Edits to an antibody Fv directed at a LysM domain-containing protein

The target is a LysM domain-containing protein from Acidihalobacter aeolianus, and the sequence used may represent only one domain of it.

Target sequence: MAHLPPLPQANCTTFYYRVLNGDSLSLIAKHVLRNAKDWRIIYTANKSLIGDNPSDIMVGQVLKVPVAAN

Starting Fv: VH: QVQLQQSGAELMKPGASVKISCKSTGYSLIFHFIEWIKQRPGHGLEWIGEILQEIDEINYNEKFKGKATFTADTSSNTAYMQLSSLTFEDSAVYYCARDDDSLIYYSMAYWGQGTSVTVSS VL: DIVMTQSPSSLSASLGGRVTITCKASQDVSKRVGWYQHRPGKGPRLLIHYASSLQPGIPSRFSGGGSGRDYSFNISNLEPEDIATYYCLQTSSGSTFGGGTKLEIK

Predicted complex (target, then binder):
């Protein structure tokens, strides 16, 4: 019987998004999370990559976009 | 640090139009939803709608479509709401509001002082 | 549109007492609920965001909770400055205020 990996303990899903020309965190949140107001969810998950200014995203960066319940 | 300064009280006649301003100081308004709220005596708070200029997003409460129009001017860091075809039911205090950047989840953390509009014959 | 049904519409309570206010959303709002105080002669003030997170500078006698469609807000140790109307607000899809709860302290 093949071993199956354990299921996640929480209702968390991570979507990986590559920053395109003209993106902002608000626009990414609008399209991926369906609410531009949720952009800080993305920023918090990627702060080490983006740094202290949320406007410093760059084309080609791959951002973690949490789609967690709760 | 963030302050929203609204234009002064307006005394208007039925059928007229009025334009209320909301000037943001300290930080640019382009990157924040600017929310518009109506407070009519005895009727509670009603959300009118919002504008986020960064991504050209404008959302209206269906009740206020055709009544309210939102614009923003980045050079003066000022958002505007125009109310058209005024009636006595438009007599209210109108607020602008926006979020706090330091919070993970959205909330209307900063409020303008309110603009009183009185529609009287 | 998401409807927020807030209960009760008014309350009367004693100083030092405790009150509970509820809001039921017409659909799941995923904790995108804030609670606001509107005192006479003042602008609205945010107390609680994300259903249960207390704003900086707000006393801990204010609290909130809930998830999905069902949300609650509590004030303990009531003080005279708590005389106000309180509102829930959903921000999951557009925004919708509850009908408000007018609090009187007897």
């Amino acid at each position: 019987m093949a071993h199956l990996p354990p299921l996640p303990q929480a209702n968390c899903t991570t979507f990986y998004y590559r920053v395109l020309n003209g993106d902002s965190l608000s626009l990414i949140a609008k399209h991926v999370l369906r609410n531009a107001k949720d952009w800080r969810i993305i920023y918090t998950a990627n702060k080490s990559l983006i740094g202290d200014n949320p406007s410093d995203i760059m084309v080609g960066q791959v951002l973690k976009v949490p789609v967690a319940a709760n | 640090q963030v302050q929203l300064q609204q234009s002064g009280a307006e005394l208007m006649k039925p059928g007229a139009s009025v334009k209320i301003s909301c000037k943001s100081t300290g930080y640019s308004l382009i990157f924040h939803f600017i929310e518009w709220i109506k407070q009519r005596p005895g009727h509670g708070l009603e959300w009118i709608g919002e504008i986020l200029q960064e991504i050209d997003e404008i959302n209206y409460n269906e009740k206020f479509k055709g009544k309210a129009t939102f614009t923003a001017d980045t050079s003066s860091n000022t958002a505007y709401m125009q109310l058209s075809s005024l009636t006595f039911e438009d007599s209210a205090v109108y607020y602008c509001a926006r979020d706090d950047d330091s919070l993970i989840y959205y909330s209307m953390a900063y409020w303008g002082q309110g603009t009183s509009v009185t529609v009287s014959s | 549109d998401i409807v927020m049904t807030q209960s009760p519409s008014s309350l009367s309570a004693s100083l030092g007492g405790r009150v509970t206010i509820t809001c039921k959303a017409s659909q799941d709002v995923s904790k995108r609920v804030g609670w606001y105080q509107h005192r006479p002669g003042k602008g609205p003030r945010l107390l609680i965001h994300y259903a249960s997170s207390l704003q900086p500078g707000i006393p801990s006698r204010f609290s909130g909770g809930g998830s999905g469609r069902d949300y609650s807000f509590n004030i303990s140790n009531l003080e005279p400055e708590d005389i106000a109307t309180y509102y829930c607000l959903q921000t999951s899809s557009g925004s919708t205020f509850g009908g408000g709860t007018k609090l009187e302290i007897k």

The site spans helical residues, including Ser26, Leu27, Lys30, Arg40 and Ile41, and a loop running through Asn35, Ala36, Lys37 and Asp38. Binder residues are always labelled VH or VL, and unlabelled residues are the target's. Numbering is sequential along each chain rather than following an antibody scheme.

In the starting design, VH Glu35 and VH Glu50 form salt bridges with Lys37, while VH Phe33 and VH Tyr106 lie against it. VH Glu57 pairs with Lys30, VH Asp99 with Arg40, and VL Arg32 with Asp38. Each mutant is compared with the parent, meaning the best design up to that point. All structures and binding outcomes here come from prediction, and none has been measured.

(1) VL p.Ser92Arg, in CDR-L3, leaves predicted affinity essentially unchanged. Serine and arginine both make a backbone hydrogen bond with Asn35, so the longer side chain adds no evident contact of its own. VH Ile104 comes to rest against Ile41, without apparent benefit. The starting design remains the parent.

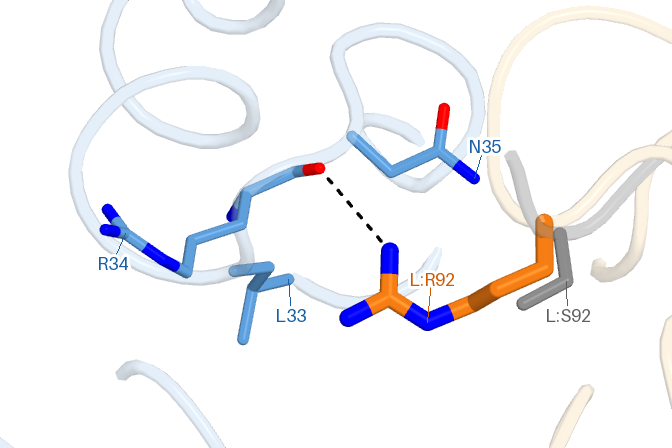
VL p.Ser92Arg beside Leu33, Arg34 and Asn35, with the old side chain gray, the new one orange and target residues blue. Only one of the repeated predictions is pictured each time, with dashes for its possible hydrogen bonds; only those that persist from model to model count as bonds in the text.

(2) With VH p.Leu103Gln, in CDR-H3, predicted affinity rises. The leucine makes a backbone hydrogen bond with Arg40, whereas the glutamine only grazes that residue. VH Ile104 gains packing against Ile41, but it does so in mutant 1 too, so the contacts do not explain the gain. A polar side chain may simply suit this position better. This mutant becomes the parent.

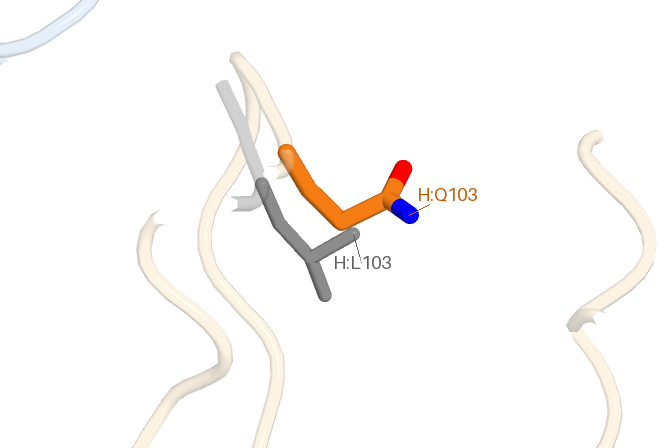
VH p.Leu103Gln, with no target residue near enough to be drawn.

(3) Together, VH p.Tyr105Asp in CDR-H3 and VL p.Arg32Trp in CDR-L1 are predicted to destabilize the complex severely. In the parent, the tyrosine covers Ile41 and the arginine pairs with Asp38. The mutant cannot be placed reliably on the target. Aspartate is a poor partner for a hydrophobic side chain and tryptophan cannot form a salt bridge, so either edit could be responsible. Neither is kept.

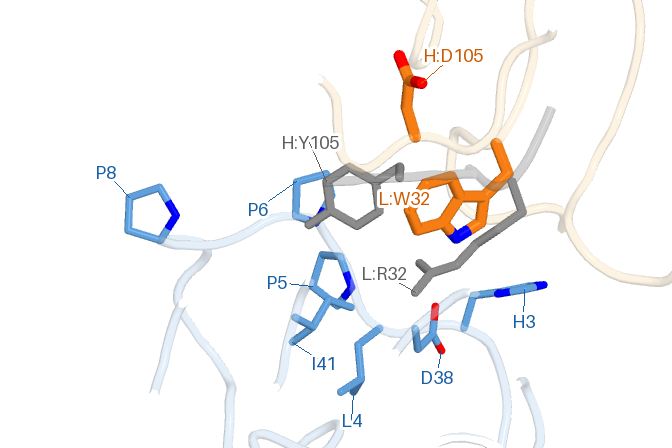
VL p.Arg32Trp and VH p.Tyr105Asp, with Asp38, Ile41 and the target's N-terminal segment.

(4) VL p.Ser92Arg, now on the parent carrying VH Gln103, has no appreciable effect on predicted affinity. The backbone hydrogen bond with Asn35 persists, and the arginine also bonds to the backbone of Arg34. A hydrogen bond at a protein surface may do little more than replace one to water. The parent stays.

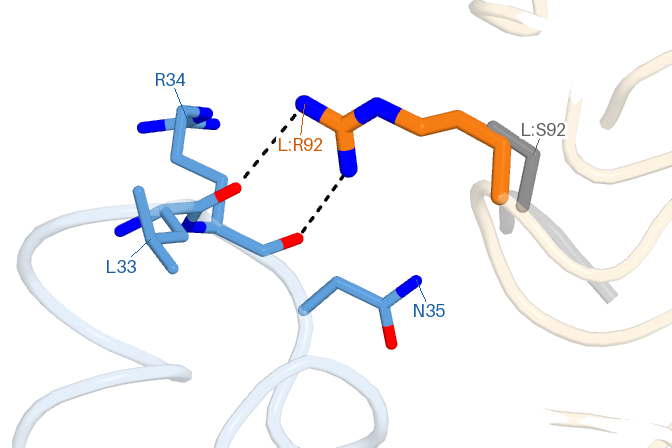
VL p.Ser92Arg alongside Leu33, Arg34 and Asn35.

(5) Predicted affinity falls sharply with VH p.Tyr106Met, in CDR-H3. The parent's tyrosine lies against Lys37, and with methionine no dependable binding pose emerges. An aromatic ring can support a lysine's aliphatic stem and interact with its charge, which a flexible methionine probably cannot match. This single edit isolates the importance of the tyrosine, which is retained.

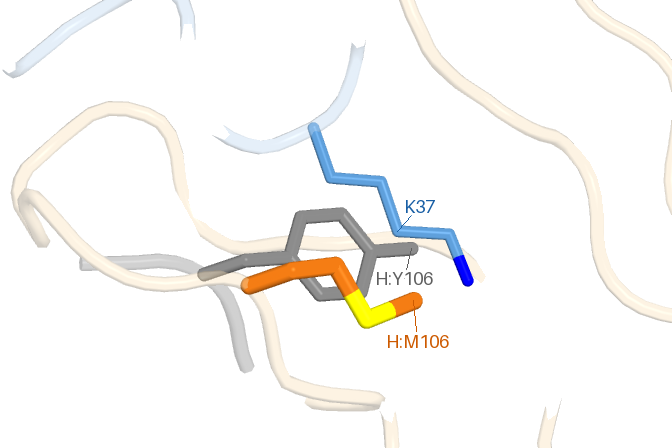
VH p.Tyr106Met next to Lys37.

(6) For VH p.Phe31Tyr, in CDR-H1, predicted affinity is about level with the parent's. The phenylalanine only brushes Ser55, and the tyrosine makes no consistent target contact. The added hydroxyl apparently finds no partner at this edge of the interface, and the edit is not carried forward.

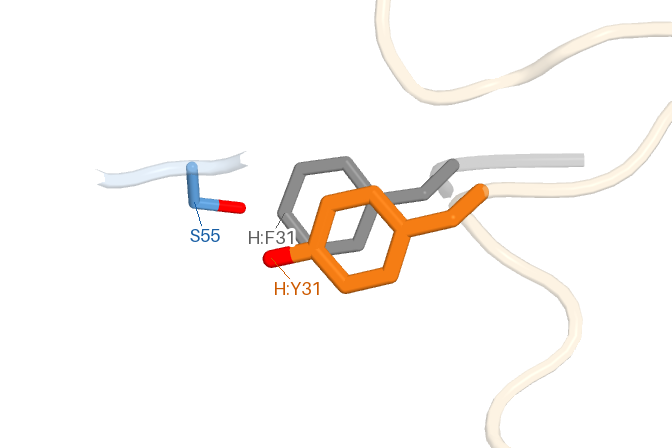
VH p.Phe31Tyr near Ser55.

(7) Combining VH p.Phe33His in CDR-H1 with VL p.Ser92Arg is predicted to stabilize the complex. Histidine packs against Ala36 and Lys37 as phenylalanine does, and the arginine adds its bond to the Arg34 backbone. Since the arginine alone is neutral on this parent, the gain probably comes from the histidine or from the pairing. A smaller, more polar ring may fit better among the charges around Lys37. Both edits enter the parent.

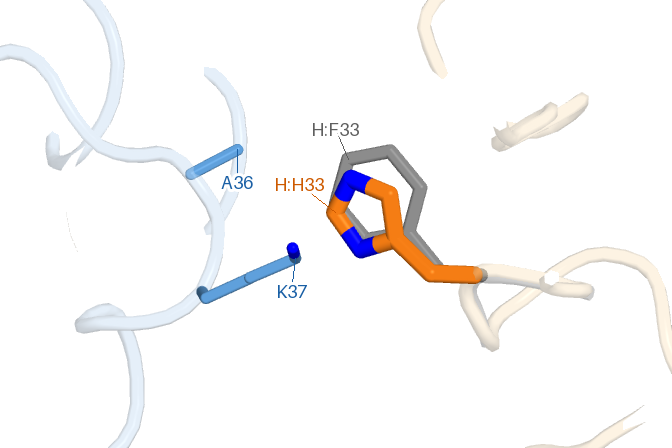
VH p.Phe33His with Ala36 and Lys37.

(8) Predicted affinity is lower with VH p.Ser28Asn and VH p.His32Lys, both in CDR-H1. Neither residue at VH position 28 engages the target. The histidine lightly touches Arg40, whereas the lysine skims Trp39 and Pro54. VH Ile104 loses its packing against Arg40, although VH Glu54 gains contact with Ser24. Added positive charge near Arg40 is a plausible cause, but it is not tested alone. The parent is unchanged.

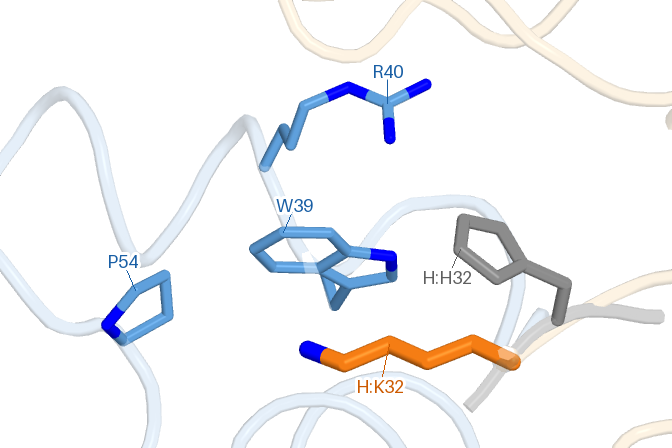
VH p.His32Lys near Trp39, Arg40 and Pro54.

(9) With VH p.Ser28Asn, VH p.Glu50Asp (CDR-H2), VL p.Ser30Glu (CDR-L1) and VL p.Gly94Leu (CDR-L3), predicted affinity is higher. The shorter acid keeps the salt bridge with Lys37, which VL Leu94, like the glycine before it, only grazes. VH Asn28 stays clear of the target. VL Glu30 trades the serine's hydrogen bond with Asn70 for slight contact with Ala68, and a backbone hydrogen bond between VH Gln103 and Arg40, present in this parent, disappears. These contacts do not account for the improvement, and no single edit can be credited. All four are carried forward.

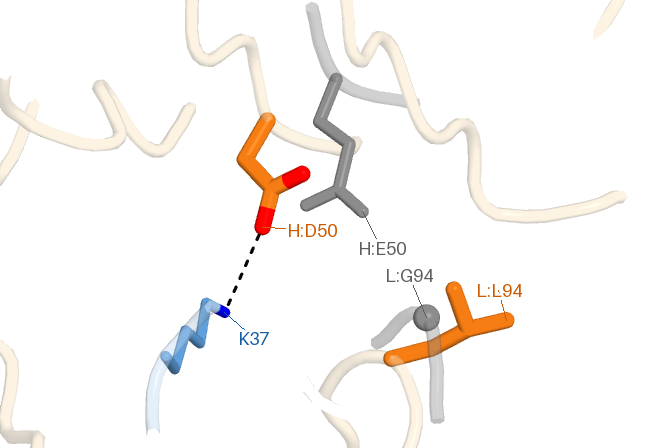
VH p.Glu50Asp and VL p.Gly94Leu around Lys37.

(10) The CDR-H2 pair VH p.Leu52Met and VH p.Glu54Gly is predicted to destabilize the complex strongly. The glutamate rests against Ser24 and hydrogen-bonds to Ser26, and glycine does neither. Methionine packs against Trp39, whereas leucine only skirts Ser26 and Ala36, and VH Ile104 reaches Pro5. The binder appears to shift, possibly because it loses its polar hold on Ser26. Both edits are dropped.

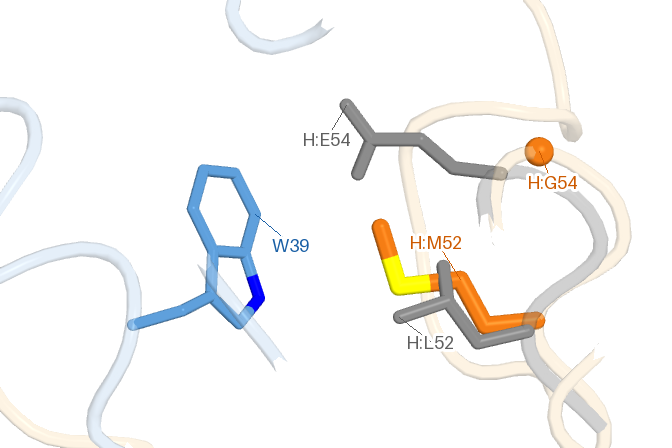
VH p.Glu54Gly and VH p.Leu52Met with Trp39, the old binder being superimposed on the new pose.

(11) When VH p.Asp99Glu in CDR-H3 accompanies VL p.Arg92Leu, predicted affinity falls steeply. In the current parent, VH Asp99 has no persistent target contact, and it is VH Asp101 that pairs with Arg40. The longer glutamate hydrogen-bonds to Trp39, which VH Asp101 now also contacts. Leucine keeps the backbone bond with Asn35 but loses the arginine's bonds to the Leu33 and Arg34 backbone. That loss or a rearranged CDR-H3 could explain the result. The parent stands.

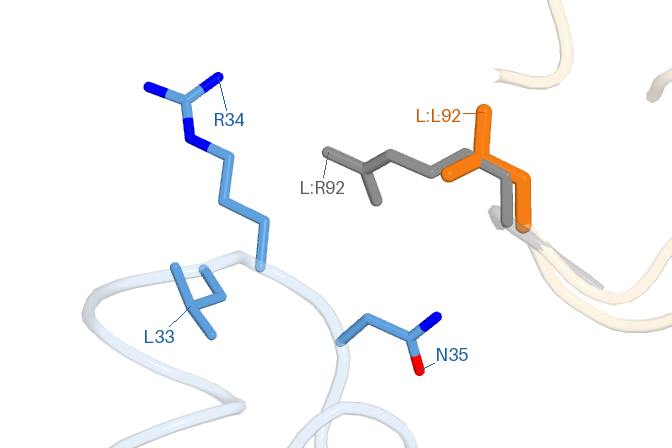
VL p.Arg92Leu beside Leu33, Arg34 and Asn35.

(12) VH p.Glu54Gly with VL p.Tyr50Phe, in CDR-L2, gives a much lower predicted affinity. Glycine again forfeits the contacts with Ser24 and Ser26, while neither aromatic residue at VL position 50 engages the target. Taken with mutant 10, this points to the missing glutamate, although that edit is never made alone. Neither edit is retained.

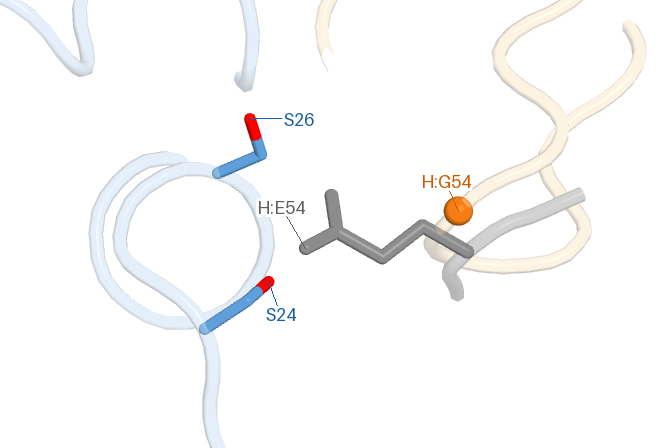
VH p.Glu54Gly opposite Ser24 and Ser26.

(13) Predicted affinity falls with VH p.Glu35Asp in CDR-H1 and VL p.Ser95Asp in CDR-L3. The VH residue keeps its salt bridge with Lys37, and the VL residue converts a hydrogen bond with that lysine into a further salt bridge. The contacts therefore look more favorable than the outcome. Crowded carboxylates may repel one another, or the shorter VH side chain may reach less well. The parent is kept.

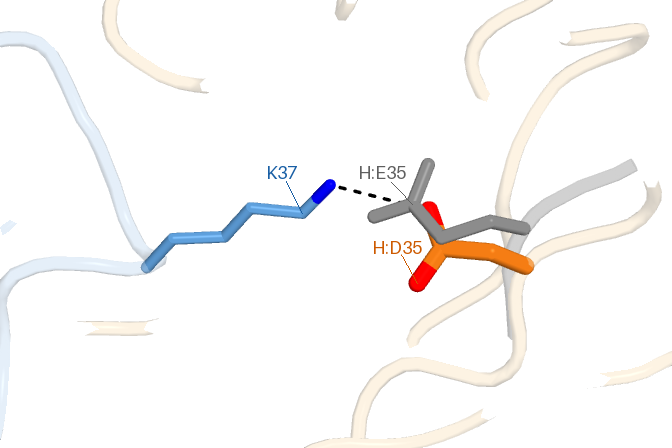
VH p.Glu35Asp with Lys37.

(14) Within CDR-H3, VH p.Asp99Tyr and VH p.Ile104Val are together predicted to destabilize the complex greatly. Isoleucine spans Arg40, Ile41 and Thr44, but the smaller valine contacts only Ile41. The tyrosine packs against Trp39, where the aspartate makes no lasting contact, and VH Asp101 loses its salt bridge with Arg40. The new aromatic contact apparently cannot offset the looser hold on this helix. Both edits are discarded.

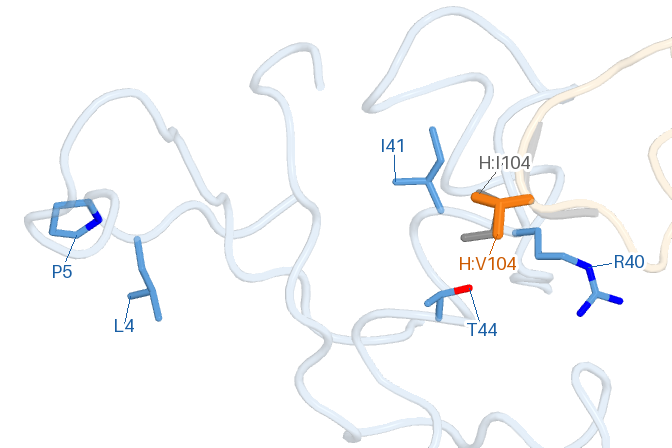
VH p.Ile104Val with Arg40, Ile41, Thr44 and nearby Leu4 and Pro5.

(15) For VH p.Leu52Val and VH p.Glu57Asp in CDR-H2, plus VH p.Ser102Gly and VH p.Ile104Leu in CDR-H3, predicted affinity is far lower. Aspartate preserves the packing and salt bridge at Lys30, and VH position 102 stays off the target. Valine loses the faint contacts with Ser26 and Ala36, and VH Leu104 retains only Ile41. VH Glu54 also loses its bond to Ser26, while VH Phe31 meets Trp39. Isoleucine's shape may matter as well as its size, but the causes cannot be separated. The parent remains.

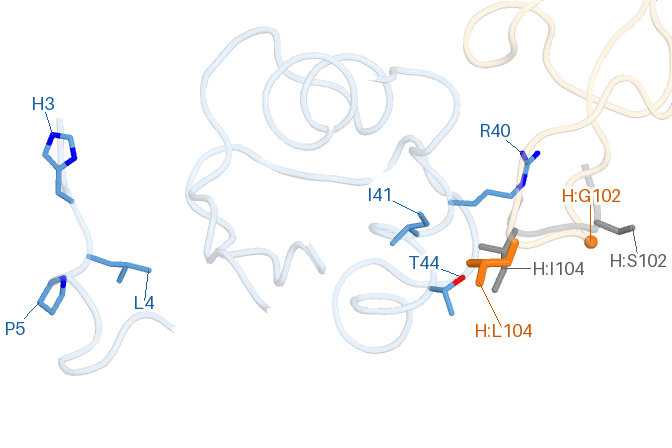
VH p.Ile104Leu and VH p.Ser102Gly, with Arg40, Ile41, Thr44 and target residues 3 to 5.

(16) The set VH p.His33Tyr, VH p.Glu54Leu, VH p.Gln103Tyr and VL p.Arg92Tyr lowers predicted affinity drastically. In the parent, these positions respectively contact Ala36 and Lys37, Ser24 and Ser26, Arg40 (marginally), and the backbone from Leu33 to Asn35. The mutant has no trustworthy pose, so its contacts cannot be read. Added bulk and lost polar bonds are both plausible causes, and none of the edits is kept.

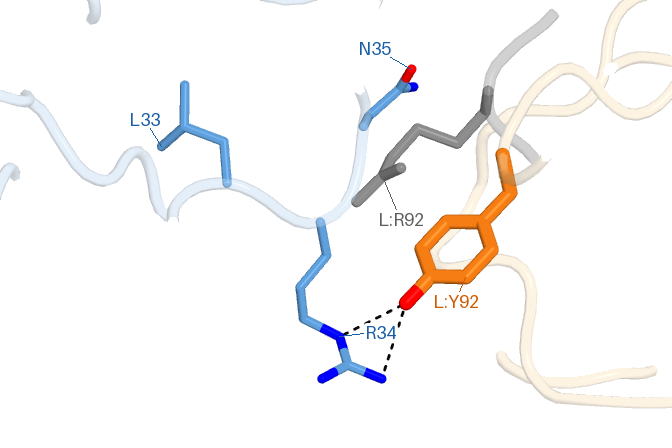
VL p.Arg92Tyr near Leu33, Arg34 and Asn35.

(17) With VH p.Glu54His, VH p.Asp101Glu, VH p.Ile104Tyr and VL p.Glu30Tyr, predicted affinity falls a long way. Histidine still touches Ser24 but lacks the bond to Ser26. VH Glu101 keeps the backbone hydrogen bond with Arg40 but not the salt bridge. VH Tyr104 leaves Arg40 and spreads over Pro5, Pro6 and Pro8 as well as Ile41 and Thr44. VL Tyr30 grazes Asn70 instead of Ala68, and VH Phe31 settles against Ser55. Broader packing seems not to replace the polar contacts, and the parent is retained.

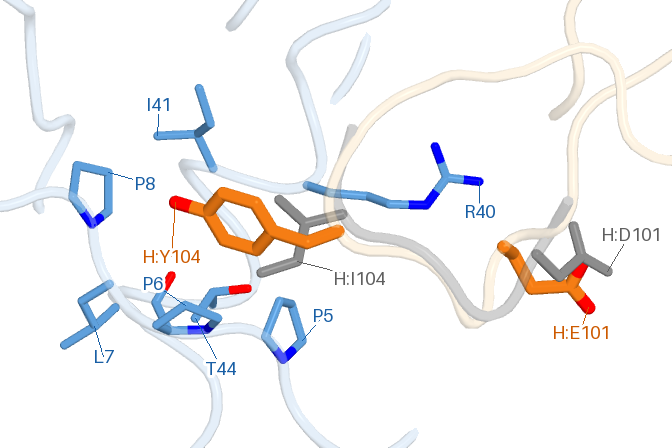
VH p.Ile104Tyr and VH p.Asp101Glu with Arg40, Ile41, Thr44 and the stretch from Pro5 to Pro8.

(18) VH p.Phe31Leu neither raises nor lowers predicted affinity appreciably. Leucine gives up the phenylalanine's glancing contact with Ser55. As with tyrosine in mutant 6, the position seems too peripheral for the exchange to matter, and the edit is not adopted.

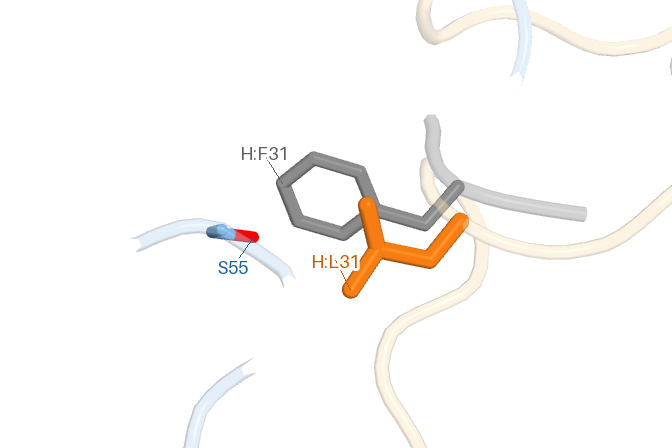
VH p.Phe31Leu near Ser55.

The best design overall is mutant 9, which has a confidently modelled interface and much higher predicted affinity than the starting Fv. It carries VH p.Ser28Asn, p.Phe33His, p.Glu50Asp and p.Leu103Gln, together with VL p.Ser30Glu, p.Ser92Arg and p.Gly94Leu.

Final Fv: VH: QVQLQQSGAELMKPGASVKISCKSTGYNLIFHHIEWIKQRPGHGLEWIGDILQEIDEINYNEKFKGKATFTADTSSNTAYMQLSSLTFEDSAVYYCARDDDSQIYYSMAYWGQGTSVTVSS VL: DIVMTQSPSSLSASLGGRVTITCKASQDVEKRVGWYQHRPGKGPRLLIHYASSLQPGIPSRFSGGGSGRDYSFNISNLEPEDIATYYCLQTRSLSTFGGGTKLEIK

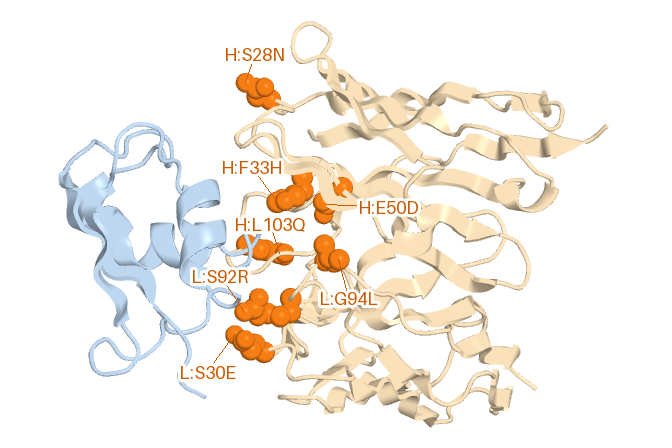
The whole final complex, with the target pale blue, the binder pale orange and side chains that differ from the start shown as orange spheres.

For this target, the predictions favor a binder that surrounds Lys37 with acids (VH Glu35, VH Asp50), rings (VH His33, VH Tyr106) and a neutral hydrogen-bonding residue (VL Ser95). The clearest single-edit evidence supports keeping VH Tyr106. On the helix bearing Arg40, Ile41 and Thr44, they favor VH Asp101 for the salt bridge and VH Ile104 and VH Tyr105 for packing, with glutamine preferred to leucine at VH position 103. VH Glu54 supplies the hydrogen bond to Ser26, beside VH Ile55 packing against Ser26 and Leu27. Complementary charges meet Lys30 (VH Glu57) and Asp38 (VL Arg32), while VL Thr91 and VL Arg92 hydrogen-bond along the stretch from Leu33 to Asn35. VH position 31 tolerates both substitutions tried.

The predictions disfavor replacing VH Glu54, reshaping VH Ile104, enlarging VH Asp99 and crowding more negative charge around Lys37, though each of these is tested only alongside other edits. New contacts with Trp39 or the N-terminal prolines accompany lower predicted affinity, and appear to be a poor exchange for the established hold on Ser26 and Arg40.